Mutating an antibody Fv against a Sistotremastrum DRBM domain-containing protein

The target was a DRBM domain-containing protein from Sistotremastrum: MADFKAVILGHTFVSSTQKPYVTQLTELAAQNRVTLEWAEVREGPEQTTIWYCYPIVNGQAWASYNQAGSSKKEAKEKSAAETVRMLRRSNGGK

The starting Fv, numbered sequentially along each chain, was: VH: EVQLVQSGAEVKKPGESLKISCKGSGYSFNAYLIGWVRQMPGKGLEWMGFILSALERANYAPSFQGQVTISADKSISTAYLQWSSLKASDTAMYYCARFGLRVGPGAYDSWGQGTLVTVSS VL: DIQMTQSPSSLSASVGDRVTITCRASQSVDNKLAWYQQKPGKAPKLLIYAADTLESGVPSRFSGSGSGTDFTLTISSLQPEDFATYYCQQGLIVPYTFGQGTKVEIK

Structure prediction before any mutation:
């Protein structure tokens, strides 16, 4: 059974404005039969709403990769990028 | 105002079952993780696990996997910690806490008042 | 699992002293580090999150620093209400482990 963290670590991600990390993670999850969903949480007064997003992988909340944005889309993209960045850093930076 | 209110103290005998509760209010309960933390008498804090109420799926620290059940009833904004058969070593204070998204991963910005569980012959 | 080691386990200090507590992670936790204060019979209270950011309502005499594996909580001038036990917690990798605690006692 593929560990999605290991799958992410082994994949070459593209830094491009034309291919968001959300898209890349979604494709990678599908290729590995991993269910990838997103928690999307709104906070703050209506005038200054803040969105928080983090991945839910096979029903397990990956809340450590939570990121904020002014929209769901922005928060989700930031969280996807953070997931890739933090996994690579915690793997010892080799 | 975010509040987490826990059920009252329990005095039990070894082998009995127990389910303690943590009811949240003042925020969108189902969208936040609720964690459980054990503190044995005179000891430090131990992370036991969490649940995202909306998914009703818990995650456990390895040492607590299979030892307790974490659950939630999203219709009444309540999380639970449950033992099928208590041991004397389960004597401790148990806290629930909300994972605060603003404060970042793994930081608990609101805590329940604690539930003291005493298990003795 | 990431082990969190606090130093010292306890200390005695006088009102007005500068107090420094350290927390070491067994592997990098980036800035995903929180500090809590706990007084006897009370729930822990969040003091510092993201290694160095004060929670709302926390006195400015508290400060946090560090990243990666080494973190410090500093109380610049200890007050009578600061005699408590302090815990660090990493929030990067489940399980979100706590340090063993540092008890700050009156000298």
């Amino acid at each position: 059974m593929a560990d999605f963290k290991a799958v992410i670590l082994g994949h070459t991600f593209v830094s491009s404005t034309q291919k968001p990390y959300v898209t890349q993670l979604t494709e990678l999850a599908a290729q590995n039969r991993v269910t990838l969903e997103w928690a999307e949480v709104r906070e703050g007064p209506e005038q200054t709403t803040i969105w928080y997003c983090y991945p839910i992988v096979n029903g397990q909340a990956w809340a450590s990769y939570n990121q904020a944005g002014s929209s769901k889309k922005e928060a989700k993209e930031k969280s996807a990028a953070e997931t890739v960045r933090m996994l690579r850093r915690s793997n010892g930076g080799k | 105002e975010v509040q987490l209110v826990q059920s009252g103290a329990e005095v039990k005998k070894p082998g009995e079952s127990l389910k303690i509760s943590c009811k949240g209010s003042g925020y969108s309960f189902n969208a936040y993780l609720i964690g459980w933390v054990r503190q044995m008498p005179g000891k430090g804090l131990e992370w036991m696990g969490f649940i995202l109420s909306a998914l009703e799926r818990a995650n456990y620290a390895p040492s607590f996997q299979g030892q307790v059940t974490i659950s939630a009833d999203k219709s009444i904004s309540t999380a639970y910690l449950q033992w099928s058969s208590l041991k004397a070593s389960d004597t401790a204070m148990y806290y629930c806490a909300r994972f605060g998204l603003r404060v970042g991963p793994g930081a608990y910005d609101s805590w329940g008042q604690g539930t003291l569980v005493t298990v003795s012959s | 699992d990431i082990q969190m080691t606090q130093s010292p386990s306890s200390l005695s200090a006088s009102v007005g002293d500068r107090v420094t507590i350290t927390c070491r992670a067994s592997q990098s936790v980036d800035n995903k580090l929180a500090w809590y204060q706990q007084k006897p019979g009370k729930a822990p209270k969040l003091l510092i999150y993201a290694a160095d950011t004060l929670e709302s309502g926390v006195p400015s005499r508290f400060s946090g620093s560090g990243s990666g594996t080494d973190f410090t909580l500093t109380i610049s001038s200890l007050q009578p209400e600061d005699f408590a036990t302090y815990y660090c917690q990493q929030g990067l990798i489940v399980p979100y482990t706590f340090g063993q605690g540092t008890k700050v006692e009156i000298k």

All structures and outcomes described here were computed predictions, and none was measured experimentally.

The light K32Y mutant was predicted to enhance affinity. The lysine, in CDR-L1, had made a salt bridge with target E82 but lay near the like charge of target R85. Tyrosine hydrogen-bonded to target E82 and the S64 backbone and packed against S64 and M86, so it probably helped by relieving repulsion while adding an aromatic surface. In CDR-H3, the backbone hydrogen bond to target N66 passed from heavy L101 to G104, and heavy P105 left target S64. This mutant became the parent sequence.

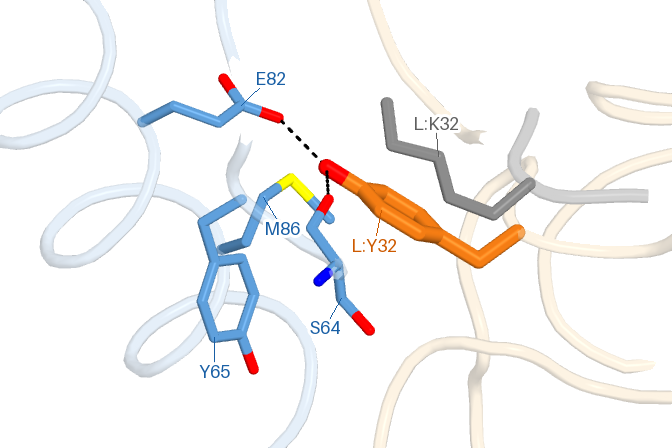
Light K32Y with target S64, Y65, E82 and M86, the old side chain in gray, the new one in orange and the target residues in blue. These views use one predicted model apiece and draw its polar contacts as dashes; the description keeps to bonds found in a majority of the models.

For light L92F+Y96R, predicted binding was greatly diminished. In the parent's CDR-L3, L92 had made backbone hydrogen bonds to target S64 and Y65 and rested against Y65 and M86, while light Y96 hydrogen-bonded to target S64. The mutant could not be placed reliably on the target, so neither mutation could be singled out, and both were dropped.

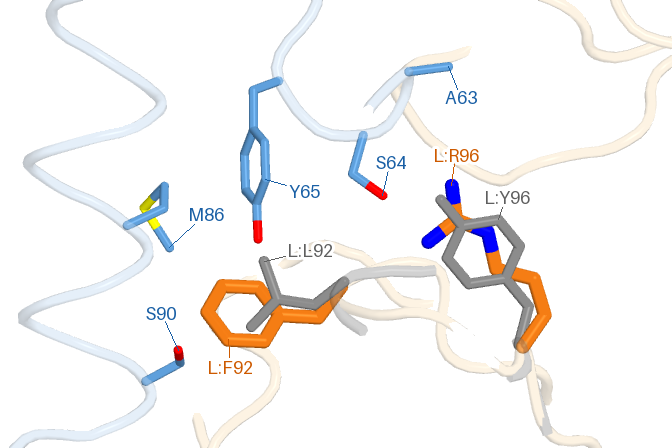
Light L92F+Y96R laid onto the parent's pose, with target A63, S64, Y65, M86 and S90.

Heavy F50I was modelled as a worse binder than the parent sequence and was discarded. The CDR-H2 phenylalanine had only grazed target A61, and isoleucine made no lasting contact. The backbone hydrogen bond from heavy G104 to target N66 also disappeared, suggesting that the ring helped to position CDR-H3.

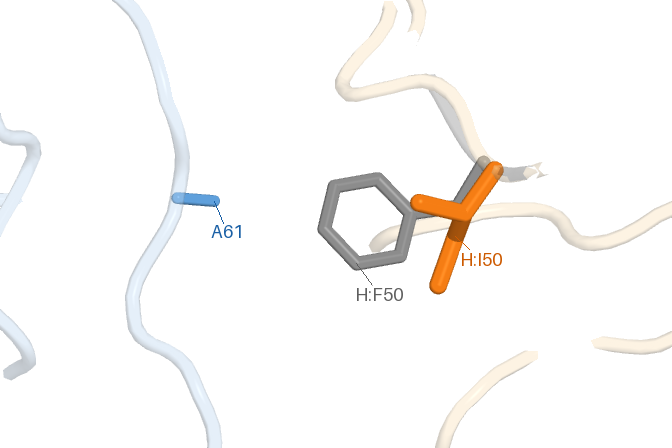
Heavy F50I with target A61.

With light V94Y introduced, the predicted affinity fell sharply. This CDR-L3 valine had no consistent target contact, and the mutant gave no trustworthy pose, so the contacts did not explain the loss. There may have been too little room for a ring. Valine stayed.

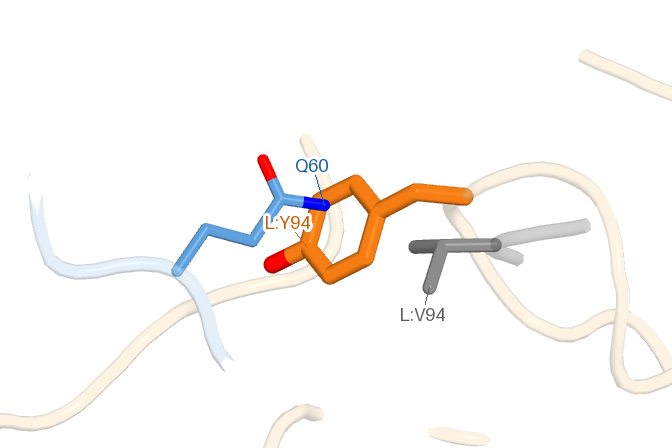
Light V94Y with target Q60.

Predicted binding by light L92A+Y96W surpassed that of the parent sequence. Alanine kept the backbone hydrogen bond to target S64 but gave up the leucine's contacts with target Y65 and M86. Tryptophan still hydrogen-bonded to target S64 and added packing against A63. Nearby, light S28 and I93 engaged target S90, and light D30 made a salt bridge with target R85. The smaller residue and the larger ring may together have seated the light chain better, though their contributions were not separated. Both entered the parent sequence.

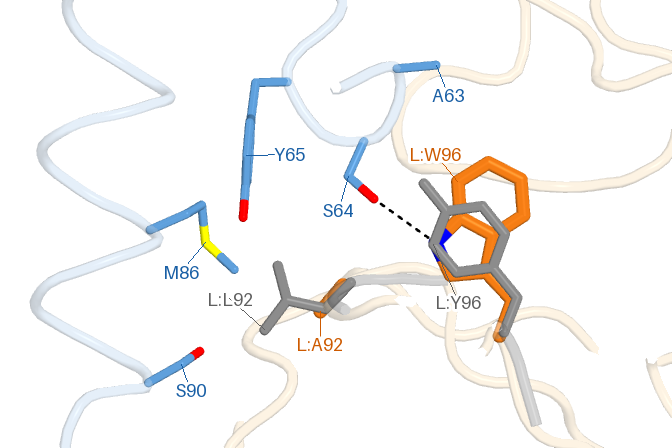
Light L92A+Y96W with target A63, S64, Y65, M86 and S90.

With heavy R57I+G104H, the Fv was predicted to bind much less tightly, and the pair was rejected. In CDR-H2, the arginine had hydrogen-bonded to the backbone of target N58 and lain against Q60, whereas isoleucine packed against target I56. In CDR-H3, the glycine had brushed target N66, and histidine found no stable partner. Heavy L55 lost target I56 and light I93 lost target S90, while heavy F50 and N59 gained contacts along target G59 to A61. The interface had apparently shifted, and either mutation could have been responsible.

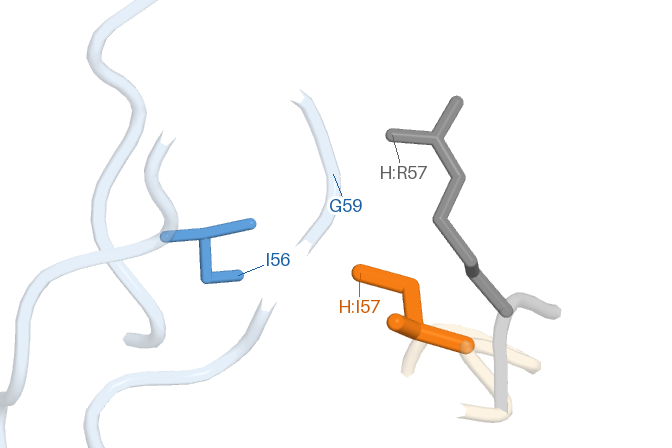
Heavy R57I with target I56 and G59, the parent laid onto the mutant's pose.

Heavy L55Y was predicted to preserve affinity. Tyrosine covered target I56 as the CDR-H2 leucine had, suggesting that either hydrophobic surface would serve. The backbone hydrogen bond between light S28 and target S90 was lost at no evident cost. The parent sequence was retained.

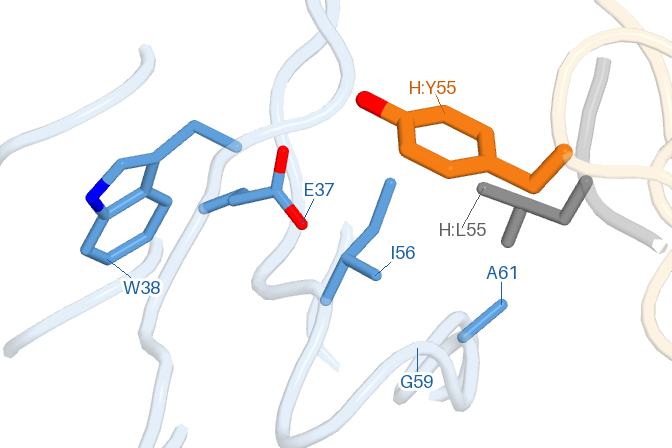
Heavy L55Y with target E37, W38, I56, G59 and A61.

For heavy L55Y + light S28R, computed binding was essentially unchanged. The tyrosine again met target I56, and the CDR-L1 arginine made the same backbone hydrogen bond to target S90 as the serine. The longer, charged side chain added no contact, and neither mutation was kept.

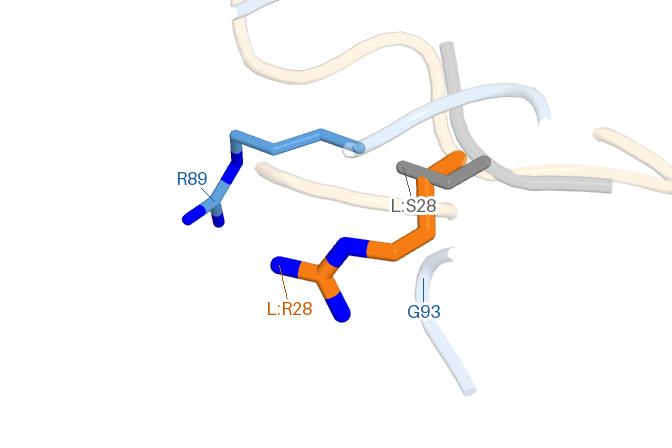
Light S28R with target R89 and G93.

Heavy L33Y+F99Y was modelled as a far worse binder than the parent sequence. The CDR-H1 leucine had only skimmed target A61 and A63, whereas tyrosine packed against both and against target Y54. In CDR-H3, Y99 kept the phenylalanine's packing on target A63 and added hydrogen bonds to the A63 backbone and to N66. Light I93 lost target S90, but the otherwise richer contacts did not explain the result. Crowding, or the cost of burying hydroxyl groups, was a possible cause. The pair was dropped.

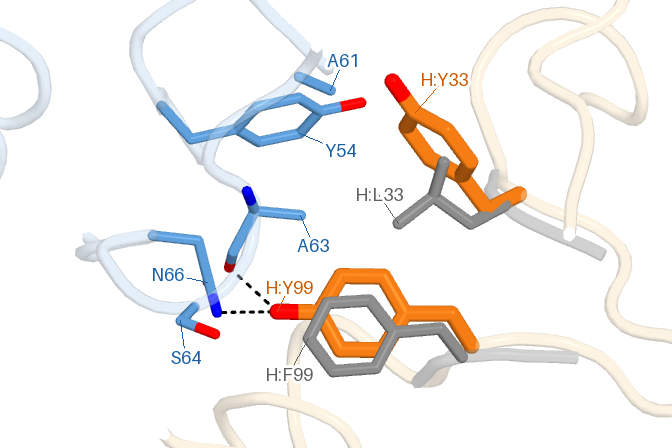
Heavy L33Y+F99Y with target Y54, A61, A63, S64 and N66.

With light I93N introduced, the predicted affinity held steady. The CDR-L3 isoleucine had packed against target S90, while asparagine made only glancing contact with target K5, S64 and Y65. Light Y32 also stopped packing against target S64. Neither lost contact seemed essential, and the parent sequence stood.

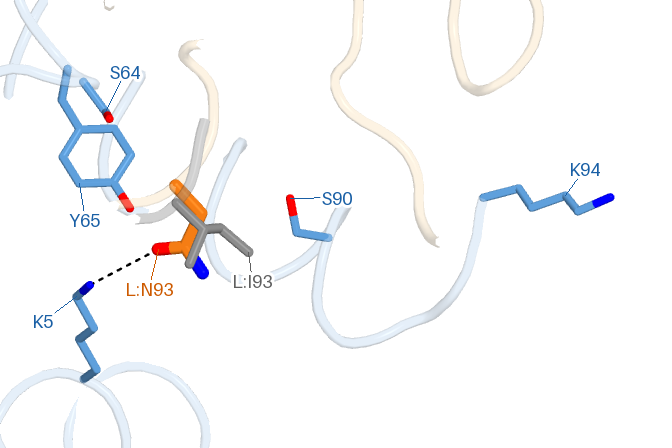
Light I93N with target K5, S64, Y65, S90 and K94.

Computed binding by heavy R57D resembled that of the parent sequence, which was retained. Aspartate gave up the arginine's contacts with target N58 and Q60 and formed no steady ones of its own. Tolerance of a charge reversal suggested that the arginine contributed little. The earlier loss with heavy R57I+G104H therefore more likely came from the histidine, or from isoleucine displacing heavy L55.

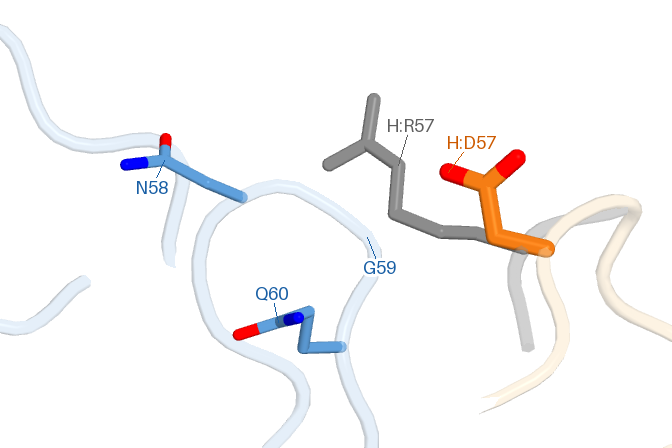
Heavy R57D with target N58, G59 and Q60.

With light Y32I, the Fv was expected to bind far less tightly. The tyrosine had packed against target S64 and M86 and hydrogen-bonded to E82, and no dependable pose emerged with isoleucine. Both lysine and tyrosine had reached target E82 with a polar tip, which a short, branched hydrocarbon lacks, and this may have accounted for the drop. Tyrosine stayed.

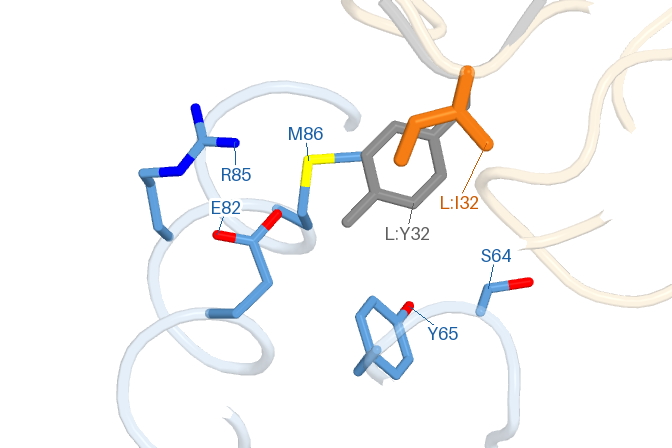
Light Y32I with target S64, Y65, E82, R85 and M86.

Light A92T was predicted to leave affinity about the same. Threonine preserved the backbone hydrogen bond to target S64 and reached M86, and heavy Y32 gained packing against target E43. In exchange, light S28, D30 and Y32 lost contacts with target S90, M86 and S64, respectively. Gains and losses apparently cancelled, and alanine was kept.

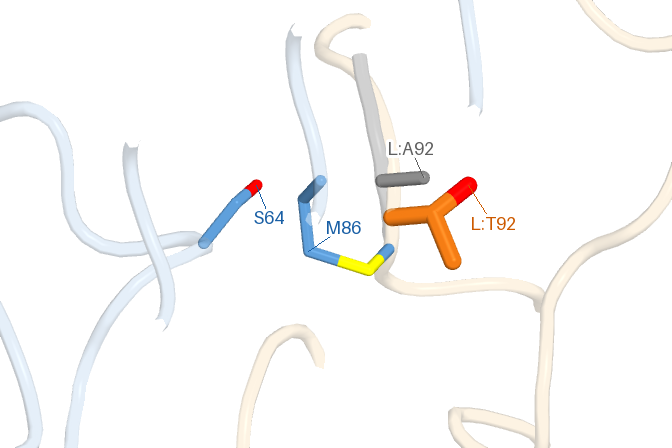
Light A92T with target S64 and M86.

For light Q27L, modelled binding was preserved. Glutamine and leucine each made only marginal contact with target S90, so polarity seemed unimportant at this edge of CDR-L1. The mutation was not carried forward.

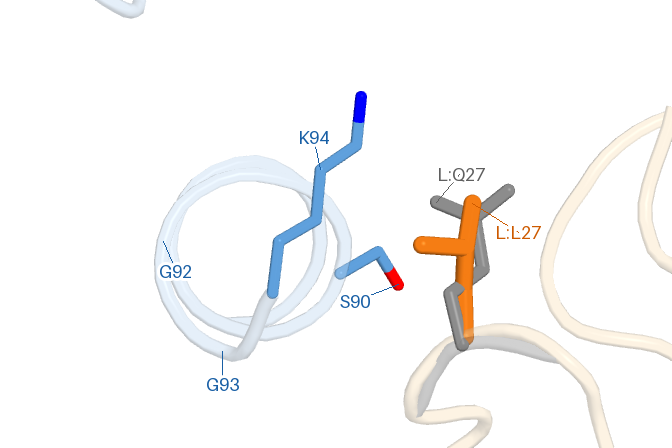
Light Q27L with target S90, G92, G93 and K94.

Heavy V103P was predicted to be a better binder than the parent sequence. The CDR-H3 valine had made no persistent contact, whereas proline packed against target A68. Heavy N59 gained target Q60, and target Y65 gained packing from light Y32 and a backbone hydrogen bond from light A92, although heavy L101 left target Y54. Beyond its own contact, proline may have held the loop in a suitable conformation by restricting the backbone. This mutant became the parent sequence.

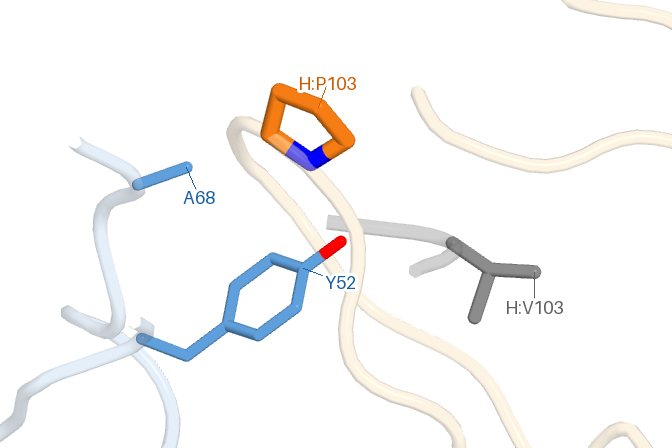
Heavy V103P with target Y52 and A68, the earlier parent laid onto the mutant's pose.

With heavy A31D introduced, the computed affinity hardly moved. Aspartate lay against target V41 just as the CDR-H1 alanine had, and its charge found no partner. Alanine was retained.

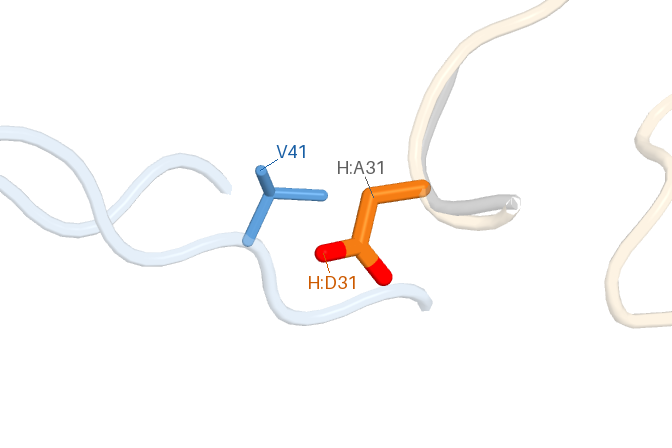
Heavy A31D with target V41.

Predicted binding by light N31I was similar to that of the parent sequence. Neither side chain at this CDR-L1 position engaged the target steadily. Light D30 came near the like charge of target E82 without an apparent penalty, and the mutation was not adopted.

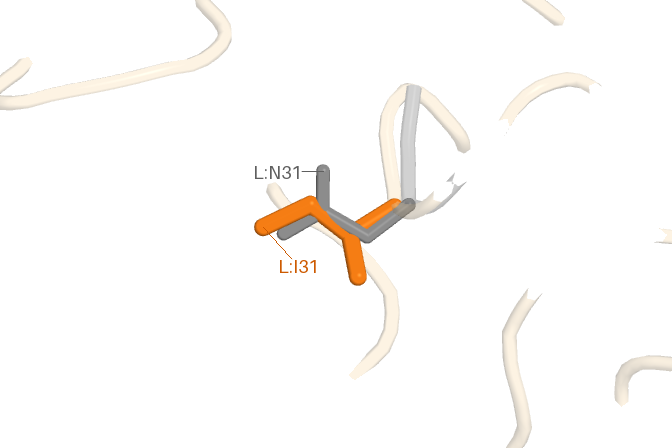
Light N31I, with no target residue close enough to be drawn.

The best design overall carried light K32Y+L92A+Y96W and heavy V103P. It had a confidently modelled interface and was predicted to bind far better than the starting Fv. Its sequence was: VH: EVQLVQSGAEVKKPGESLKISCKGSGYSFNAYLIGWVRQMPGKGLEWMGFILSALERANYAPSFQGQVTISADKSISTAYLQWSSLKASDTAMYYCARFGLRPGPGAYDSWGQGTLVTVSS VL: DIQMTQSPSSLSASVGDRVTITCRASQSVDNYLAWYQQKPGKAPKLLIYAADTLESGVPSRFSGSGSGTDFTLTISSLQPEDFATYYCQQGAIVPWTFGQGTKVEIK

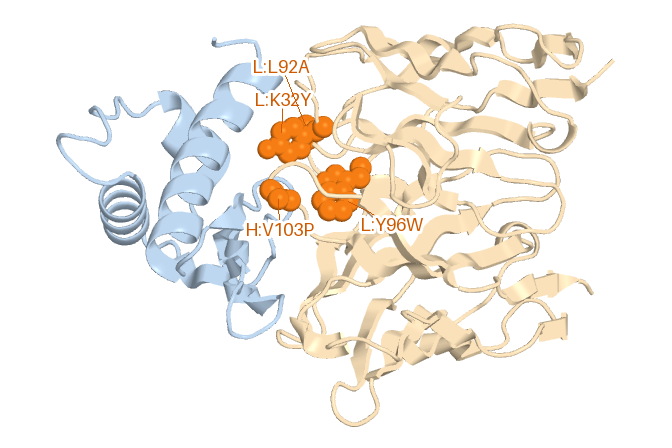
The whole final complex, with the target in pale blue, the binder in pale orange and the side chains that differ from the start as orange spheres.

Taken together, the predictions favored a binder centred on the target loop from A63 to N66 and the neighbouring helix face from E82 to S90. On the light chain, they favored tyrosine at 32, whose ring covered target S64, Y65 and M86 while its hydroxyl reached E82. They also favored a small residue at light 92, alanine or threonine, paired with tryptophan at light 96 against target A63 and S64. The backbone of light G91 and A92 hydrogen-bonded to the same loop, and acidic light D30 paired with target R85 and R89, although neither G91 nor D30 was varied.

On the heavy chain, the preference was for proline at 103 against target A68, and for phenylalanine over isoleucine at 50. Heavy G104 supplied a backbone hydrogen bond to target N66, and either leucine or tyrosine at heavy 55 covered target I56. Heavy Y32 and L101, both untested, covered the strand surface around target V41. The substitutions tried at heavy 31 and light 27, 28, 31 and 93 made little predicted difference, as did aspartate at heavy 57.

The predictions argued strongly against light Y32I and V94Y, and against the pairs light L92F+Y96R, heavy R57I+G104H and heavy L33Y+F99Y. Most of these added bulk near the central target loop, where a close fit appeared to matter more than extra contacts.